Interviewer: How does a small protein grip a surface where greasy side chains lie among charges and exposed backbone? Covering the grease is favorable, but polar groups stripped of water need new partners. Our target is a NusG-like N-terminal domain-containing protein from Verrucomicrobiota.

Its sequence is: MGNSVVRSVTQSASSLALVSEPVWFCLSTQPKREHLAATALRRHFGVECFSPRLRCRRLTQRGPIWFVEAMFPGYLFAKFVYSTQRRAVENSHGIRGIVHFGDRLATIPENVVTALQSRVGSEGIVTLDCSIKIGQSVQIIDGPFQGLEAVVTHLLSAKERIRVLFNFLGRAVEMEVPTEKVLAA

The starting minibinder, 65 residues long, is: MIFSKIKRQLKKIFKKIKKKSKSEEEFLESVLNNKDFRKLAKFVLDEALYILLYIVGGEEFGKKR

Backbone model:
């Protein structure tokens, strides 16, 4: 009840036809065209858009570097009145469609969008230290040890690999894994 | 990409739960109560995890006439 699905994450098209207020939707875009699609929606239809980005630090052989990428690649968020603006939005340059679950459309509560907007600030970029550190706990997300938590013991700078230590069947196991196969906070 | 890893994990959870679910609402409740999903919450902002739930759910349920 406190986190009831009364704030449904989806609404039917028929119920949205009765809503006269703008609602936030998740839109699917052509790859790497999130910014251009948002610009087209704003310019041509005055649709409020949100396309957040991450500024992350990655360790390389020569030290940390920063790079910027879309927080949700292939998606953007737009606030519009479904009944009157749906077709204009769906046919806008770079838009593949509105994300939907079966016959129901993905709608996003205002407070979720507002909270994320406040974290990204006016530049629309969240700065995170995405680097993995020695001593950090990580979860293995692929391979025979998927699901286990391990501790990073070494950073292997040559090609984005780490050495991790975990307990398996009462034994200490140490192994190398690619950083893409672990999840760290 | 940081969220690509989480997206892959959510897809695995969603495929398992989708087999048992009869509606989108039942599916979403099952995901929210799933232990593996709760483990993911340790690694991301709540707002981002919520948005990823929408994205992956749309990919798993978004096909239909």
């Amino acid at each position: 009840m406190g986190n009831s699905v009364v704030r449904s994450v989806t609404q039917s098209a028929s119920s949205l036809a009765l809503v006269s207020e703008p609602v936030w939707f998740c839109l699917s875009t052509q790859p790497k065209r999130e910014h251009l699609a948002a610009t087209a929606l704003r310019r041509h239809f005055g649709v409020e858009c949100f396309s957040p980005r991450l500024r992350c630090r990655r360790l390389t052989q020569r030290g940390p570097i920063w790079f910027v990428e879309a927080m949700f690649p292939g998606y953007l968020f737009a606030k519009f009145v479904y009944s009157t603006q749906r077709r204009a939005v769906e046919n806008s340059h770079g838009i593949r469609g509105i994300v939907h679950f079966g016959d129901r459309l993905a709608t996003i509560p205002e407070n979720v969008v507002t909270a994320l907007q406040s974290r990204v600030g006016s530049e629309g970029i969240v700065t995170l230290d995405c680097s993995i550190k020695i001593g950090q706990s990580v979860q293995i997300i692929d391979g025979p040890f998927q699901g286990l938590e391990a501790v990073v013991t070494h950073l292997l700078s040559a090609k984005e690999r780490i050495r991790v230590l975990f307990n398996f069947l009462g034994r200490a196991v140490e192994m190398e894994v690619p950083t893409e196969k672990v999840l760290a906070a | 990409m940081i969220f690509s890893k989480i997206k892959r994990q959510l897809k695995k959870i969603f495929k398992k739960i989708k087999k048992k679910s009869k509606s989108e609402e039942e599916f979403l409740e099952s995901v929210l109560n799933n232990k593996d999903f709760r483990k993911l919450a340790k690694f991301v902002l709540d707002e981002a995890l919520y948005i990823l739930l929408y994205i992956v759910g749309g990919e798993e349920f978004g096909k239909k006439r």

Designer: Every structure and binding effect I describe comes from computational prediction rather than laboratory measurement.

Interviewer: Would you rate the binder substitution K5R as positive, negative or null for affinity?

Designer: Negative, most likely. This first-helix position stays positively charged, but neither version has a reliable placement on the target, so contacts cannot explain the loss. The start remains the working design.

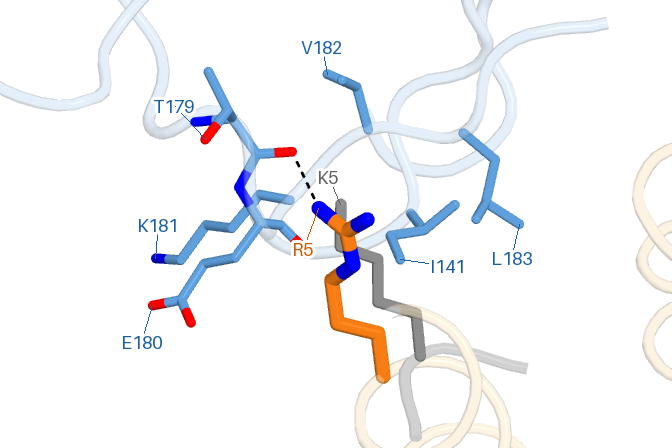
K5R near target I141, E180 and L183, with the old side chain gray, the new one orange and target residues blue. Only one of the repeated predictions is pictured each time, with dashes for its possible hydrogen bonds; a bond that most other predictions lack is treated as absent in the text.

Interviewer: Can the L45F candidate out-bind the working design?

Designer: Yes, by a large predicted margin. The binder now settles into a definite position, with this loop phenylalanine against target M71, L116 and R119. The broad ring plausibly covers that patch better than leucine can. L45F is carried forward.

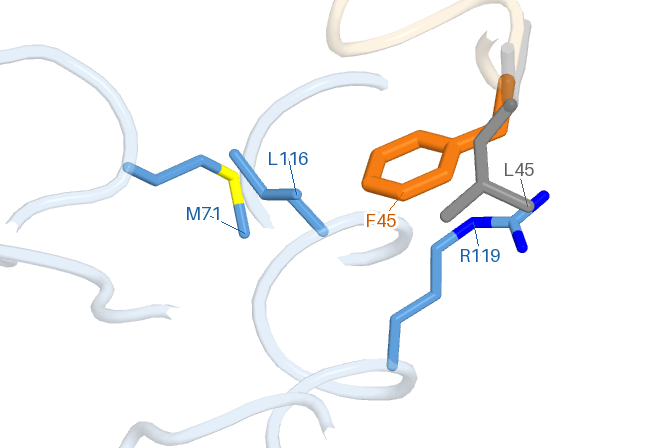
L45F with target M71, L116 and R119.

Interviewer: True or false: with F61Y, the binder no longer binds as well.

Designer: True, it is predicted to bind less well. In the fourth helix, phenylalanine only grazes target G102, whereas tyrosine rests against F101 and G102. However, binder F45 loses target M71, and binder E25 loses target V6. Those losses may outweigh the local gain, and F61 stays.

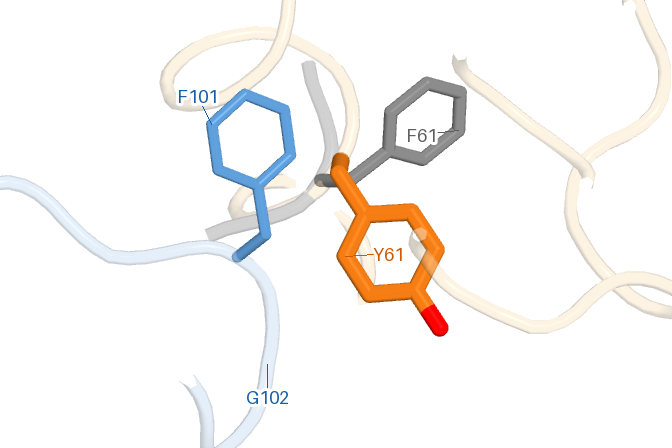
F61Y with target F101 and G102.

Interviewer: Suppose Q9K is present. Is this a poorer binder?

Designer: Yes, a far poorer one in the prediction. The first-helix glutamine lies against target I141 and hydrogen-bonds to its backbone. With lysine, the binder's placement becomes uncertain, suggesting that a neutral amide suits this spot better than a longer, charged side chain. Q9 stays.

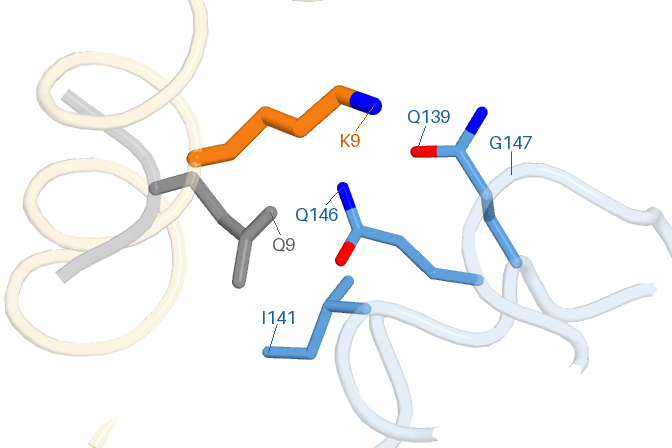
Q9K with target Q139, I141 and Q146.

Interviewer: Is Y54I likely to strengthen binding?

Designer: Yes, that is the prediction. This fourth-helix position keeps target V9 and trades F101 and I108 for C26, V99 and A106. Binder Y50 and I51 now reach target I108, and Y50 hydrogen-bonds to the target's T107 backbone. The smaller, nonpolar side chain may seat the helix better, although binder E25 and A48 lose target V6 and F72, respectively. Y54I is kept.

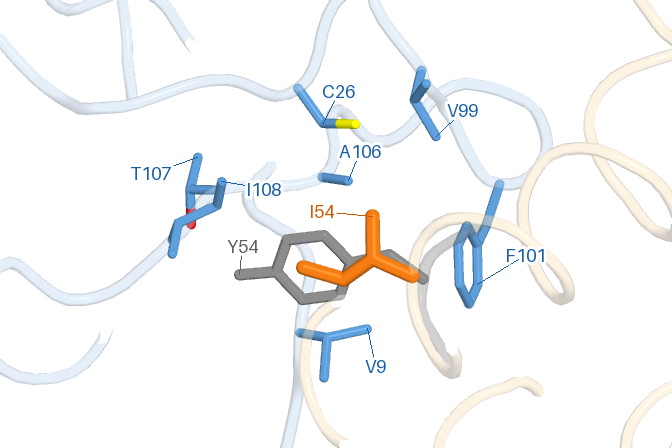
Y54I with target V9, C26, V99, F101, A106 and I108.

Interviewer: With G58A, would the binder hold on more firmly?

Designer: No, less firmly, as modelled. Either residue in this fourth-helix position merely brushes target V99, H100 and F101. Binder Y50 loses its new contacts, and binder I51 loses target L116. Perhaps the methyl group nudges the helix without gaining anything. This candidate is dropped.

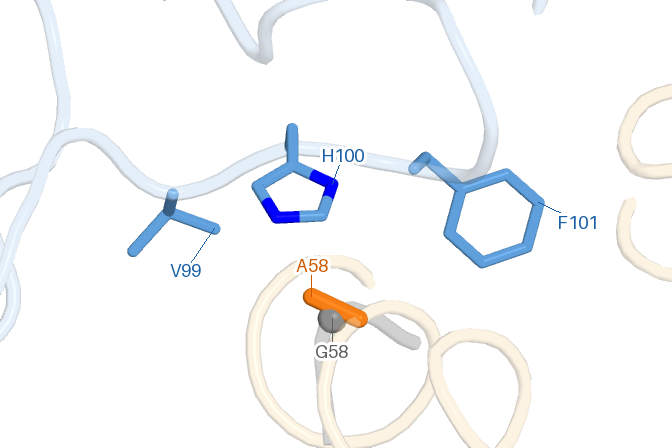
G58A with target V99, H100 and F101.

Interviewer: How does G58A/G62N rate for affinity: positive, negative or null?

Designer: Positive, by prediction. Binder A58 now presses on target F101. Where G62 only skims target H100, asparagine hydrogen-bonds to the backbone of H100 and G102. Binder E25 and I54 gain target V6 and F101, respectively, though the same Y50 and I51 contacts disappear. Since alanine alone fares worse, the asparagine appears to make the difference, possibly with alanine's help. Both join the working design.

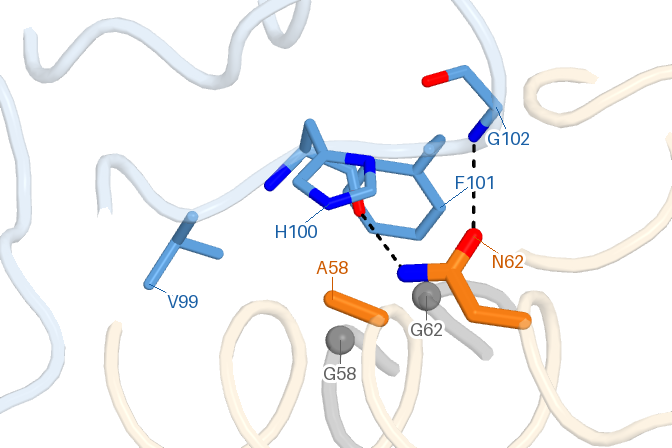
G58A/G62N with target V99, H100, F101 and G102.

Interviewer: Can R8K/K12R out-bind that design?

Designer: No, the computed result is a tie. In the first helix, K8 gives up arginine's salt bridge to target E180. R12, replacing a lysine that hardly engages, forms a salt bridge with target D142 and hydrogen-bonds to Q146 and the I141 backbone. Binder I2 also gains target L183. Gains and losses may cancel, or all be small. Neither substitution is kept.

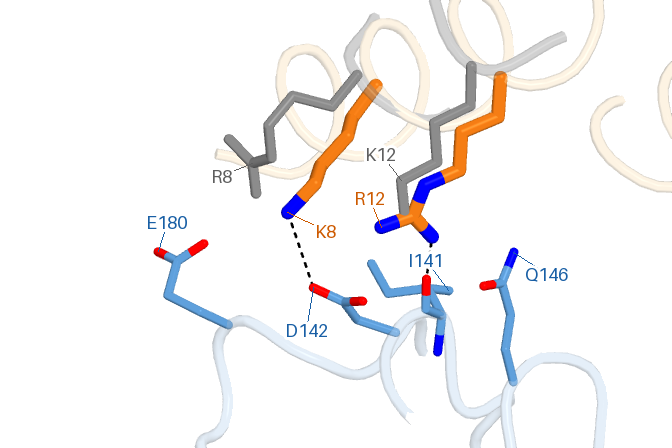
R8K/K12R with target I141, D142, Q146 and E180.

Interviewer: True or false: K12R/F61Y binds less well than the working design.

Designer: False, it is expected to bind about as well. Binder R12 again engages target D142 and the I141 backbone, while either ring at binder position 61 lies against target F101. Tyrosine's earlier penalty is not apparent in this changed context. The working design stands.

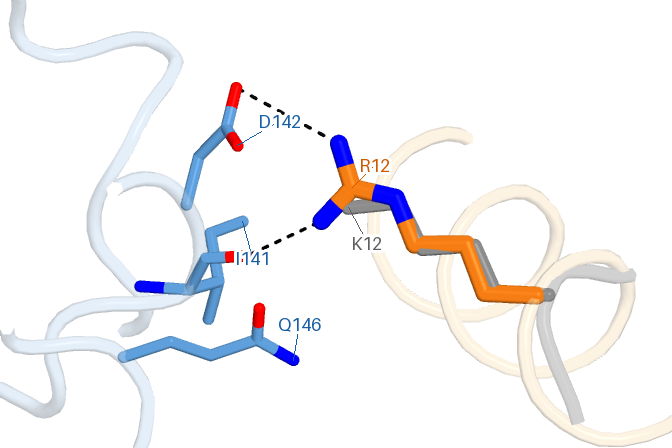
K12R with target I141, D142 and Q146.

Interviewer: Suppose the candidate carries M1W/L52M. Does it become a poorer binder?

Designer: Yes, predicted binding falls sharply. At the binder's tip, methionine contacts target E69, and tryptophan adds L54, C56, L128 and C130. Binder position 52 keeps target F72. Elsewhere, binder E24 and L28 gain target R104 and V6, but binder E47 and I54 lose target L116 and F101. The fourth helix may sit less well, though I cannot blame either substitution individually. Both are dropped.

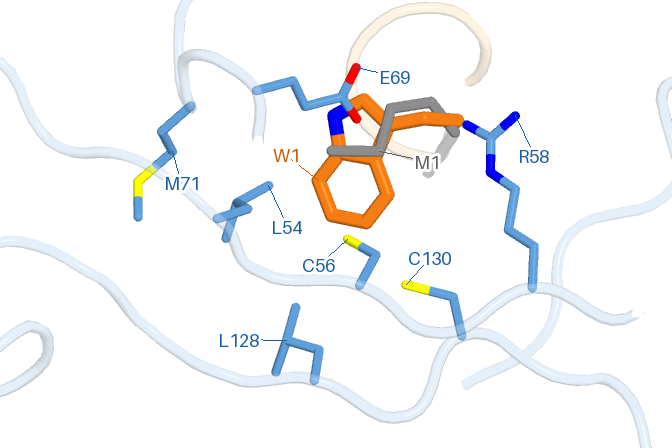
M1W with target L54, C56, E69, L128 and C130.

Interviewer: Is I51L likely to tighten binding?

Designer: No, it is modelled as neutral. Both isomers nestle among target F72, F77, I108 and V112, so this hydrophobic pocket seems to tolerate either branching pattern. Contacts elsewhere shift without evident net effect, and I51 stays.

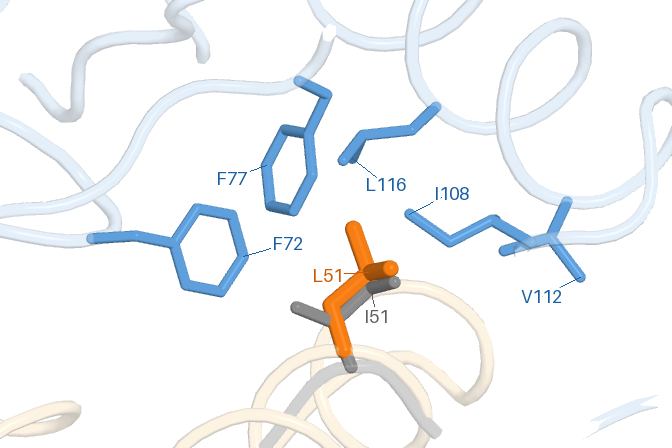
I51L with target F72, F77, I108 and V112.

Interviewer: Would F43L give a firmer hold?

Designer: No, a much weaker predicted hold. The third-helix phenylalanine spans target Q139, L183, A184 and A185, whereas leucine reaches only L183. Binder K42 also loses its salt bridge to target E149, and binder L28 and I54 lose target V9. The ring's breadth seems to matter beyond simple greasiness. F43 stays.

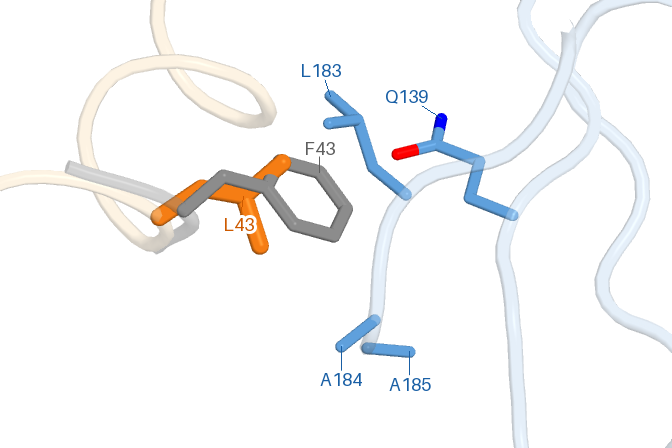
F43L with target Q139, L183, A184 and A185.

Interviewer: Rate K12R alone: positive, negative or null?

Designer: Null, most likely. Lysine only grazes target I141 and Q146, while arginine hydrogen-bonds to both and pairs with D142. Binder E25 loses target V6. The new polar bonds may do little more than repay the cost of displacing water. K12 stays.

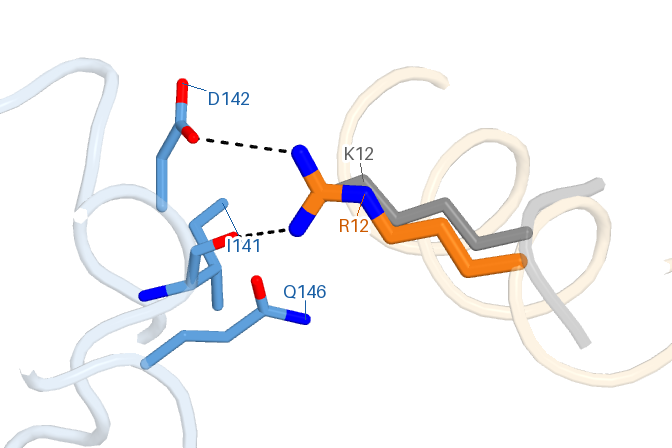
K12R with target I141, D142 and Q146.

Interviewer: Can S4K out-bind the working design?

Designer: No, they tie in the prediction. Neither serine nor lysine at this first-helix position makes lasting contact with the target, which probably explains the indifference. S4 stays.

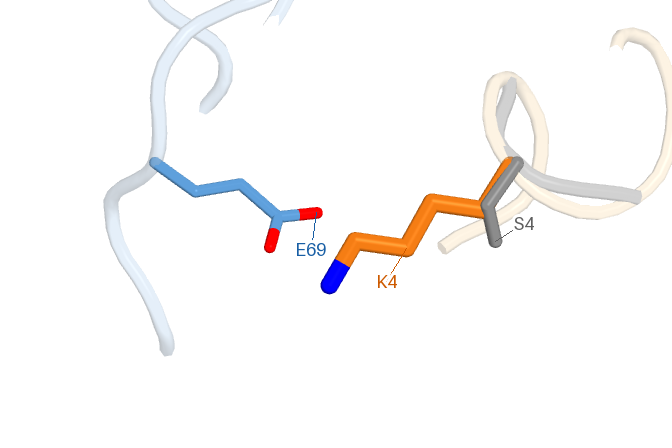
S4K with target E69.

Interviewer: True or false: M1S/F61Y weakens the hold on the target.

Designer: False, computed binding is about the same. Serine exchanges methionine's contact with target E69 for glancing touches on L54, R58 and E69. Binder Y61 keeps target F101, and binder I2 gains target L183. The methionine appears dispensable here, but neither substitution is kept.

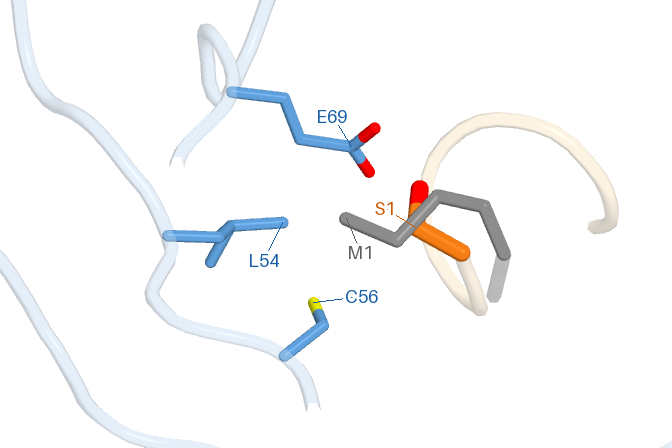
M1S with target L54, C56 and E69.

Interviewer: Which design is best overall?

Designer: L45F/Y54I/G58A/G62N, which has a confidently modelled interface and is predicted to bind far better than the start.

Its sequence is: MIFSKIKRQLKKIFKKIKKKSKSEEEFLESVLNNKDFRKLAKFVFDEALYILLIIVGAEEFNKKR

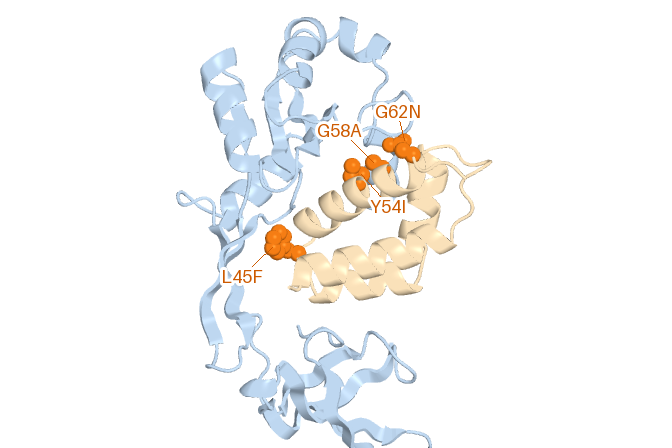
The final complex, with the target pale blue, the binder pale orange and the L45F/Y54I/G58A/G62N side chains as orange spheres.

Interviewer: What does this target want from a binder?

Designer: The predictions favor phenylalanine at binder positions 43 and 45, covering the target patches around L183 and M71, respectively. Along the fourth helix, they favor isoleucine or leucine at 51, isoleucine over tyrosine at 54, and alanine at 58 together with an asparagine at 62 that bonds to target backbone. In the first helix, they prefer glutamine at 9 and lysine at 5, both beside target I141.

They argue against lysine at binder position 9, arginine at 5, leucine at 43, G58A alone and the M1W/L52M pair. Tyrosine at 61 brings no evident benefit, nor do extra polar bonds at 12. Added contacts are best judged alongside what the rest of the interface gives up.